The target is a DUF3299 domain-containing protein from Bacteroidota.

Target sequence: MRRLLFILFLSIAIPGSAQTKITWTTLQDVRFTEKYSEEEEANFFFPHFGSKVQALEGKEVYLKGYILALDPIDNYYLLSKSPMASCFFCGMGGPETVVELKLVPGSAVFEMDEVATIKGRLKLNDHDIYQCNYILEEAVPYKP

Starting nanobody, numbered sequentially along the chain: EVQLVESGGGLVQAGGSLRLSCVASGIDIKRPMLAWYRQPPGNERDWVATIAGGATNYADSVKGRFTVSRDNAKNTLYLQMNSLEPEDTATYYCWDFQLRIWGQGTLVTVSS

This is the structural model for those sequences.
């Protein structure tokens, strides 16, 4: 008597990585007020993040924009809604129009105003004055 | 205490030149991202020029006449203003993008 063992290959449906496309309109979900910081003895523009961007915090997202290569030697890049000539640093738009990129070391070298899609984990920053209000952590170039 | 202190303003005749300084103190600037803004009497604050990393940018109204530069060792931003016009009359402020704070301003008056 041959026992036929039917090995049922159960296809494990691996849940797809939850990569959410965001836009610059998504990042408009923020308001700013001027507040005094006792620690810094100065007034700051304090972000009040809306419910839509708060729901995205800690999630992997991707965003298309213009690269601002501010200090390539120190791996310091931003992603901007607009090219350098018409960006936040040129008096156009608010702080919500730029995203700080914490690029994975060695993942990319960009030119100023290069158009790129960047994937990373969204962080909302309302306390570190040395960083942008929007940050992509573990950021890499992405082809969706 | 973190401060931005502007200086070098004054009265100048049309066609003249001034150099403004903005000294940042009480901060550790790794990535100097600084700008000049100006507020004409009775008007809103307008962007003038930015230096961020190695890039510089200017408002169209000052391009070719104004030059922004910096001295990282002194944490100082400069605005060289040449060929001044009466329309350049304003209080000039520096802005630090990392700190998101303003200086107290320095008044520039250009007489015709």
């Amino acid at each position: 008597m041959r026992r036929l063992l039917f090995i049922l290959f159960l296809s494990i449906a691996i849940p797809g990585s939850a990569q959410t496309k965001i836009t610059w309109t998504t990042l408009q979900d923020v308001r700013f007020t001027e507040k005094y910081s006792e620690e810094e003895e100065a007034n700051f523009f304090f972000p009040h993040f809306g419910s839509k961007v708060q729901a995205l915090e800690g999630k992997e997202v991707y965003l298309k924009g213009y690269i601002l290569a501010l200090d390539p030697i120190d791996n310091y890049y931003l992603l901007s809604k607009s090219p350098m000539a018409s960006c936040f640093f040129c008096g156009m738009g608010g702080p919500e129009t730029v995203v700080e990129l914490k690029l994975v070391p060695g993942s990319a070298v960009f030119e100023m105003d290069e158009v790129a899609t960047i994937k990373g984990r969204l962080k909302l920053n309302d306390h570190d004055i040395y960083q942008c209000n929007y940050i992509l952590e573990e950021a890499v170039p992405y082809k969706p | 205490e973190v401060q931005l202190v502007e200086s070098g303003g004054g009265l100048v005749q049309a066609g003249g030149s001034l150099r403004l300084s903005c000294v940042a103190s009480g901060i550790d600037i790794k990535r100097p991202m600084l700008a000049w803004y100006r507020q004409p009497p009775g008007n809103e604050r307008d962007w003038v020029a930015t230096i961020a990393g190695g890039a510089t940018n200017y408002a169209d109204s000052v391009k070719g006449r104004f030059t922004v530069s910096r001295d990282n060792a002194k944490n100082t931003l400069y605005l060289q203003m040449n060929s001044l016009e009466p329309e350049d009359t304003a209080t000039y402020y520096c802005w630090d993008f990392q700190l998101r704070i303003w200086g107290q301003g320095t008044l520039v008056t250009v007489s015709s």

Every structure and binding outcome here is computed, and none has been measured.

Q: In the binder, Lys30 in CDR1 has no steady target contact, and Ile101 in CDR3 only grazes the target's Ala42 and Asn43. Does K30M+I101L impair predicted binding?

A: Yes, predicted binding is impaired, so the starting design remains the running best. The variant has no reliable pose, and the sparse original contacts don't explain the loss.

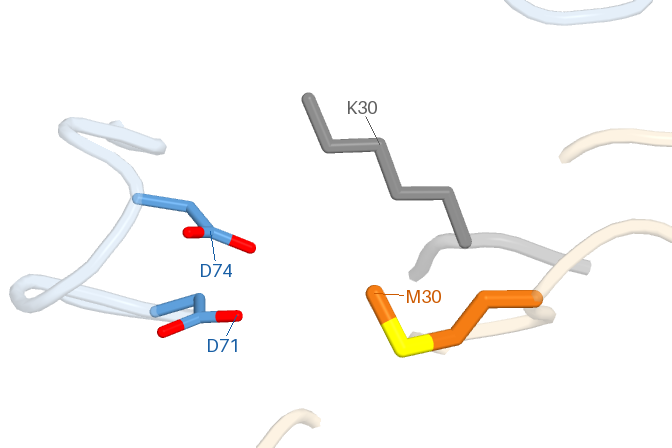
K30M laid onto the earlier design's pose near target Asp71 and Asp74, with the old side chain gray, the new one orange and target residues blue. The close-ups each come from a single predicted structure, whose polar contacts are dashed; some don't hold up in repeat predictions, and the text doesn't count them.

Q: The binder's Met33 in CDR1 rests against target Leu70 and Phe89, while Gly53 in CDR2 brushes that same leucine. Does M33E+G53F make this a better binder?

A: No, it is predicted to be a worse one, and it cannot be placed with confidence. A charge against two hydrophobic residues may be costly, though the added bulk at 53 could also matter.

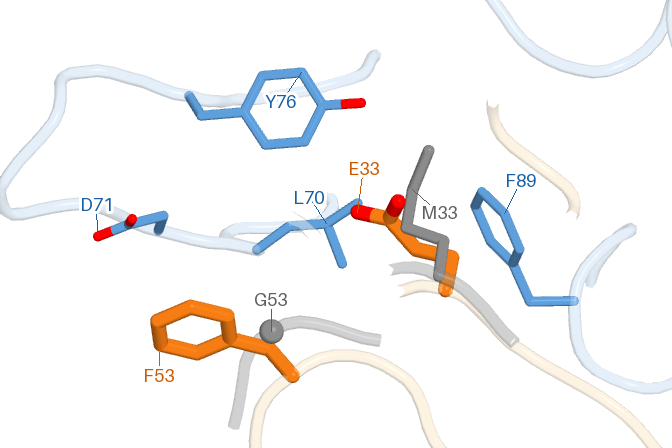
M33E+G53F with target Leu70, Asp71, Tyr76 and Phe89.

Q: In CDR3, Phe97 lies against target Phe88 and Phe89, and Arg100 skims target Asn43, Phe44, Phe45, Ile129, Gln131 and Asn133. Is F97W+R100K worse at binding than the running best?

A: No, it's predicted to be better, and both replacements carry forward. Trp97 keeps both aromatic partners and adds a hydrogen bond to the target's Phe89 backbone, while Lys100 only grazes target Asn43. The binder's Asn57 also gains a hydrogen bond to the target's Ala85 backbone. Tryptophan's larger ring and NH donor plausibly help, but neither replacement is tested alone.

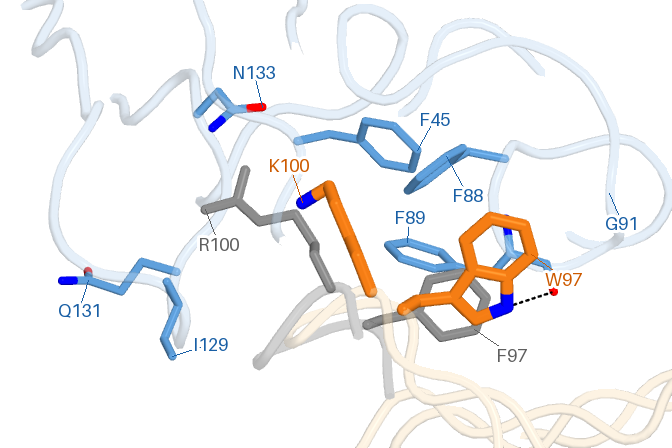
F97W+R100K with target Phe45, Phe88, Phe89 and Ile129.

Q: Besides making that bond, Asn57 in CDR2 sits against target Met84, Ala85 and Cys90. Judge N57K: does predicted binding drop?

A: Yes, it drops sharply, and no dependable pose emerges. A long, charged lysine probably fits poorly so close to the target's backbone.

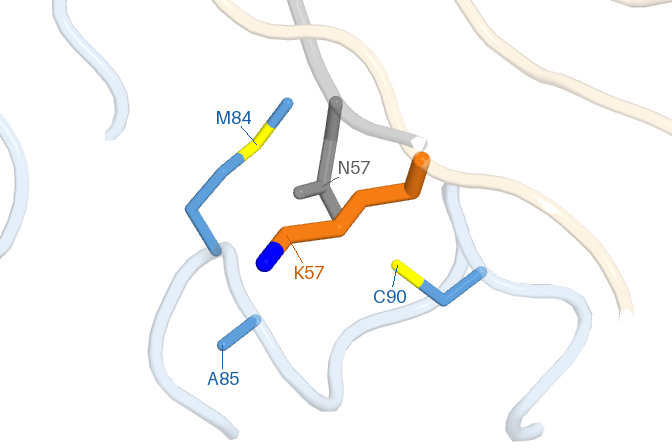
N57K with target Met84, Ala85 and Cys90.

Q: The binder's Met33 now contacts target Leu70, Leu78 and Phe89, and its Lys100 hardly reaches target Asn43. Is M33I+K100R a gain, a loss or neutral for predicted binding?

A: A gain, and it becomes the running best. Ile33 holds target Leu70 and Phe89, and the restored Arg100 meets target Phe44 and hydrogen-bonds to the Gln131 backbone. The binder's Glu1 stops leaning on target Glu41. A compact hydrophobic side chain and arginine's extra contacts may both contribute.

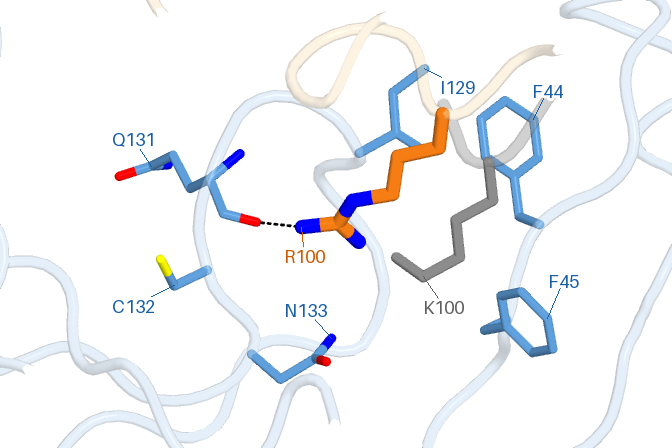
K100R with target Phe44, Phe45, Ile129 and Gln131.

Q: Ile33 sits on target Leu70 and Phe89, while Gln98 in CDR3 touches target Tyr130 and hydrogen-bonds to its backbone. Which word fits the predicted binding of I33L+Q98V: stronger or weaker?

A: Weaker, by a lot, with no trustworthy pose. Valine cannot make a side-chain hydrogen bond, and leucine branches differently from isoleucine, so either could be responsible.

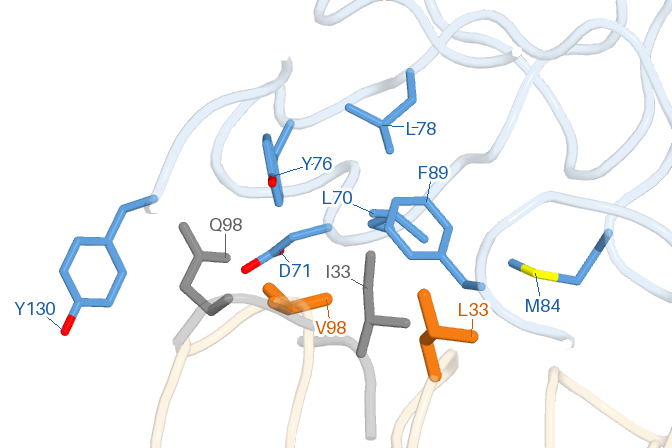
I33L+Q98V with target Leu70, Phe89 and Tyr130.

Q: I33R changes only the binder's isoleucine facing target Leu70 and Phe89. Does it impair binding?

A: Yes, predicted binding is badly impaired. The pose is uncertain, but this hydrophobic patch seems unsuited to a long, charged side chain, in line with the earlier glutamate variant.

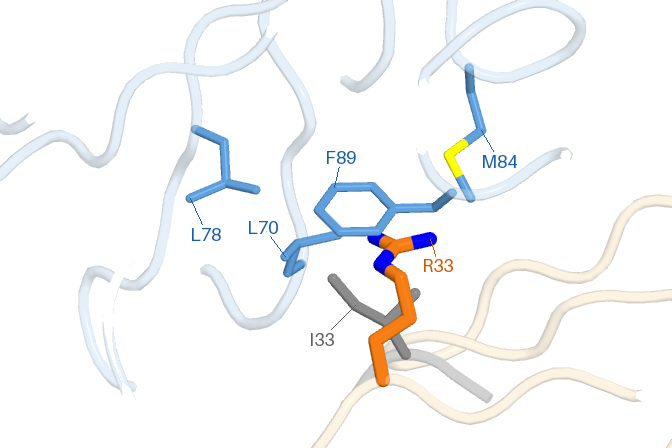
I33R with target Leu70, Leu78, Met84 and Phe89.

Q: Next door in CDR1, Pro32 nestles against target Leu70 and Tyr76. Does P32R make this a better binder?

A: Yes, it is predicted to be far better, and it becomes the running best. Arg32 itself only grazes target Tyr130, but the pose shifts. The binder's Glu1 and Val2 gain backbone hydrogen bonds to target Glu40, and Glu1 again touches target Glu41. Its Thr50 lets go of target Phe89 and Cys90. Arginine's own contact doesn't explain the gain; removing a rigid proline may let the binder settle differently.

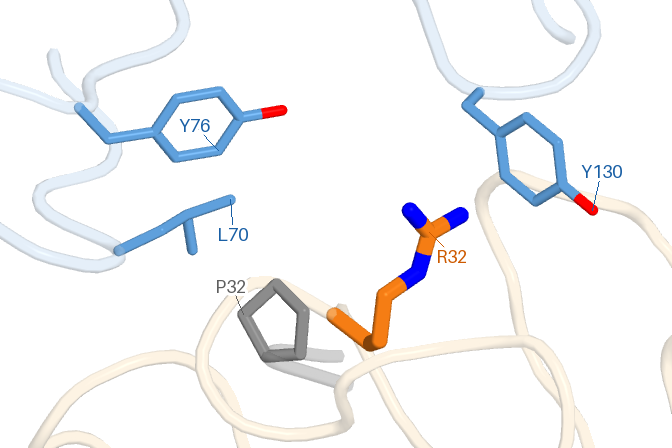
P32R with target Leu70, Tyr76 and Tyr130.

Q: The binder's Asn57 now hydrogen-bonds to the backbone of target Ala85 and Ser86. Is N57H worse at binding than the running best?

A: Yes, it's predicted to be far worse. His57 lies against target Met84 and Met112 in a shifted pose. Trp97 picks up target Cys132, but Glu1 loses its hold on target Glu40 and Glu41, and Lys30 no longer presses against target Asp71. The ring may be too bulky for asparagine's spot.

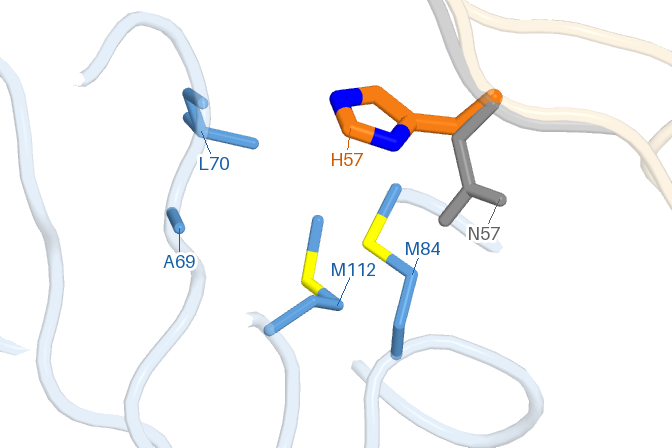
N57H with target Met84 and Met112, the old binder laid onto the new pose.

Q: Asn57 bonds to that same target backbone, and the binder's Trp97 spans target Phe89, Gly93, Gly94 and Val98. Judge N57T+W97Q: does predicted binding drop?

A: Yes, it drops. Thr57 contacts target Met84, Gln97 only skims target Phe89 and Gly93, and Arg100 loses target Gly94. Giving up the broad aromatic surface is a likely cause, although the two effects aren't separated.

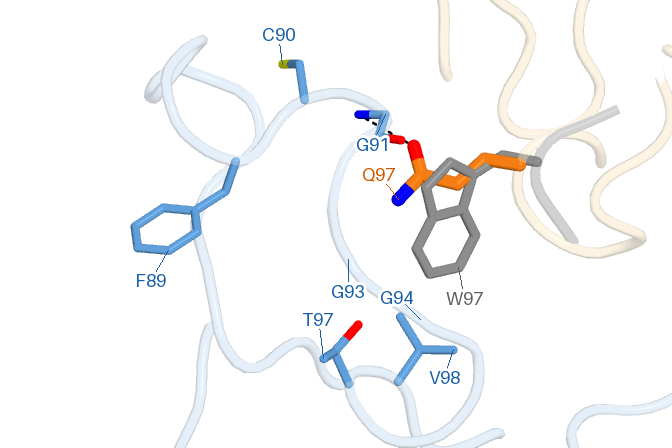
W97Q with target Phe89, Gly93, Gly94 and Val98.

Q: The binder's Gly53 lightly touches target Ala69, Leu70 and Met112, while Leu99 in CDR3 rests on target Phe44 and Ile129. Would you label G53K+L99F a gain, a loss or neutral for predicted binding?

A: A large loss. Lys53 meets target Tyr76, and Phe99 adds target Glu40 to leucine's partners. The pose shifts, restoring Thr50's bond to the target's Phe89 backbone but taking Glu1 away from target Glu40 and Glu41. Either larger side chain may be pushing the binder out of position.

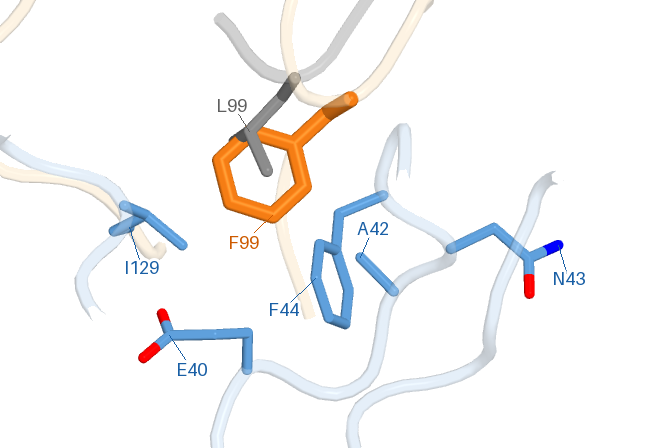
L99F with target Glu40, Phe44 and Ile129, the old binder laid onto the new pose.

Q: L99E replaces the binder's leucine on target Phe44 and Ile129. Is predicted binding stronger or weaker?

A: Much weaker, and the variant finds no convincing pose. Glutamate likely pays to shed water beside these hydrophobic residues, neither of which offers an opposite charge.

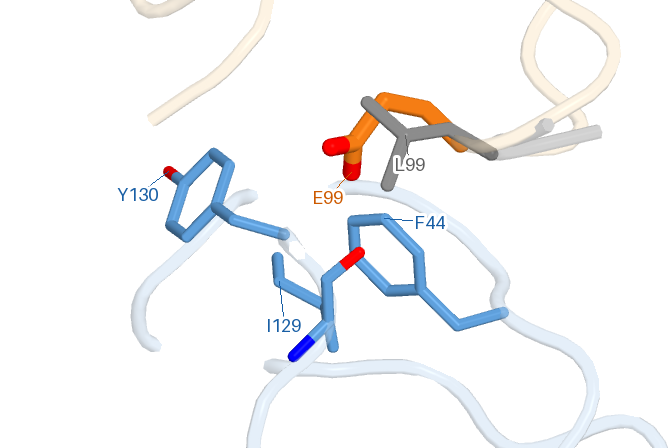
L99E laid onto the earlier design's pose, with target Phe44, Ile129 and Tyr130.

Q: The binder's Gly53 makes only its light contacts, whereas Arg100 lies along target Phe45, Gly94 and Pro95 and hydrogen-bonds to the Gly93 backbone. Does G53P+R100G impair predicted binding?

A: Yes, severely. Pro53 meets target Leu70, but Gly100 scarcely reaches target Phe45. The binder's first two residues lose their bonds to target Glu40, and Val2 leaves target Tyr130. Removing arginine's side chain probably hurts, and proline may also strain CDR2.

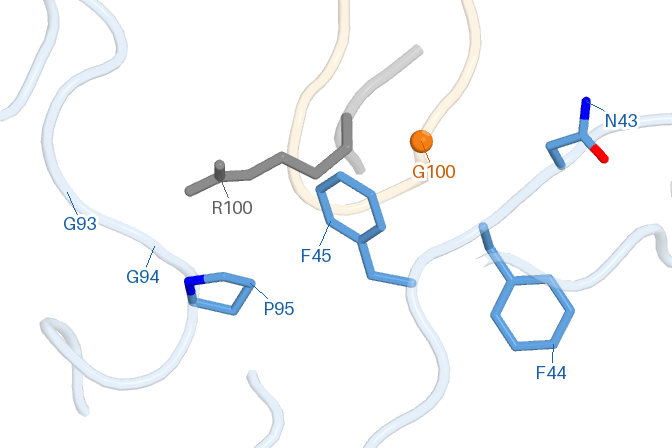
R100G with target Phe45, Gly93, Gly94 and Pro95.

Q: The binder's Lys30 now forms salt bridges with target Asp71 and Asp74, and Ile33 still covers target Leu70 and Phe89. Does K30Y+I33L make this a better binder?

A: No, it is predicted to be a far worse one, without a reliable pose. Tyrosine cannot keep the salt bridges. Leu33 is also suspect, since both variants carrying it fare badly, but it is never tested alone.

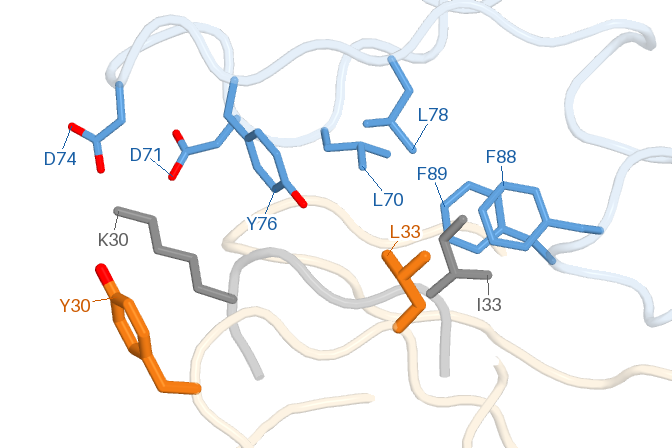
K30Y+I33L with target Leu70, Asp71, Asp74 and Phe89.

Q: Gly26 in CDR1 brushes target Tyr130, and Ala55 in CDR2 sits against target Met112. Is G26S+A55G worse at binding than the running best?

A: Yes, it's predicted to be worse. Ser26 still only brushes the tyrosine, Gly55 makes faint contact with target Met84 and Met112, and Glu1 loses its bond to target Glu40. The missing methyl group may matter, as may altered flexibility in either loop.

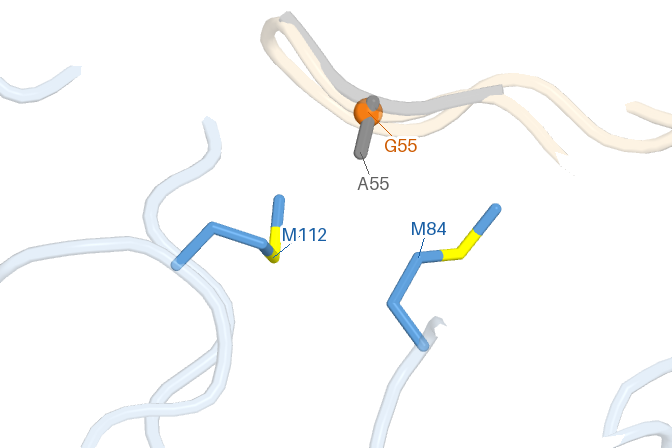
A55G with target Met84 and Met112.

Q: N57V replaces the binder's asparagine that bonds to the backbone of target Ala85 and Ser86. Does predicted binding drop?

A: No, it holds about steady, and the running best keeps Asn57. Val57 trades the hydrogen bonds for contact with target Met84. Set beside lysine and histidine, this suggests that compact size matters more here than those bonds.

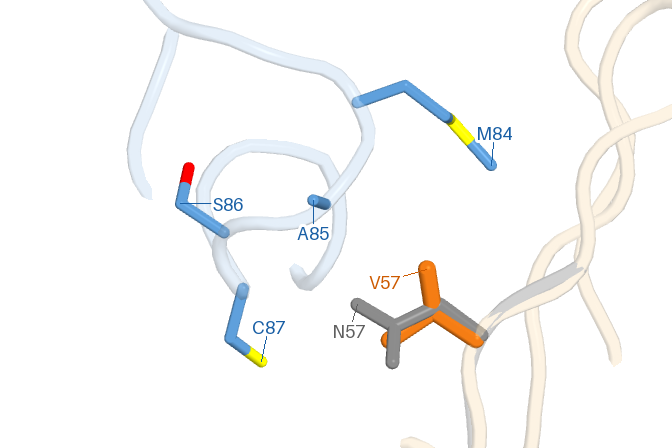
N57V with target Met84, Ala85, Ser86 and Cys87.

The best design overall is P32R+M33I+F97W, with Arg100 back as it began. It is predicted to bind far better than the start, and its modelled interface is confident.

Final sequence: EVQLVESGGGLVQAGGSLRLSCVASGIDIKRRILAWYRQPPGNERDWVATIAGGATNYADSVKGRFTVSRDNAKNTLYLQMNSLEPEDTATYYCWDWQLRIWGQGTLVTVSS

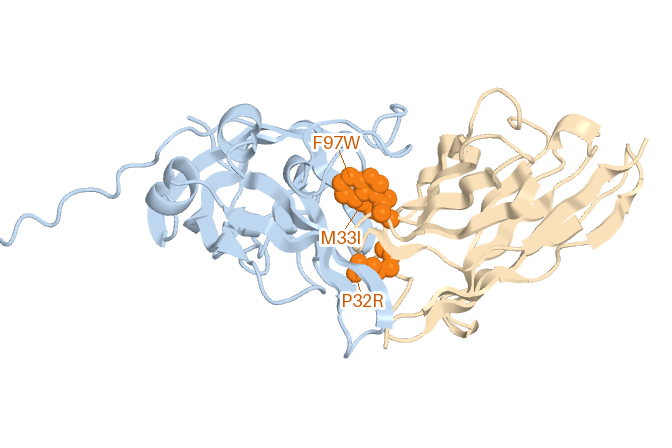
The final complex, with the target pale blue, the binder pale orange and the side chains of P32R+M33I+F97W as orange spheres.

The predictions favor a binder that covers this target's hydrophobic patches: isoleucine at 33 for target Leu70 and Phe89, tryptophan at 97 for target Phe89 and Val98, and leucine at 99 for target Phe44 and Ile129. Around these, the binder's Lys30 and Arg31 supply positive charge for target Asp71 and Asp74, and its Arg100 reaches target Phe45 and the Gly93 backbone. Arginine is favored over proline at 32, apparently through a pose that lets the binder's N-terminus bond to target Glu40. Position 57 suits a compact residue such as asparagine or valine.

The clearest things to avoid in the binder are charge at 33, an acid at 99 and bulk at 57. On the less certain evidence of paired replacements, the predictions also favor keeping Gly53 and Ala55, avoiding leucine at 33, and leaving the large side chains at 97 and 100 in place.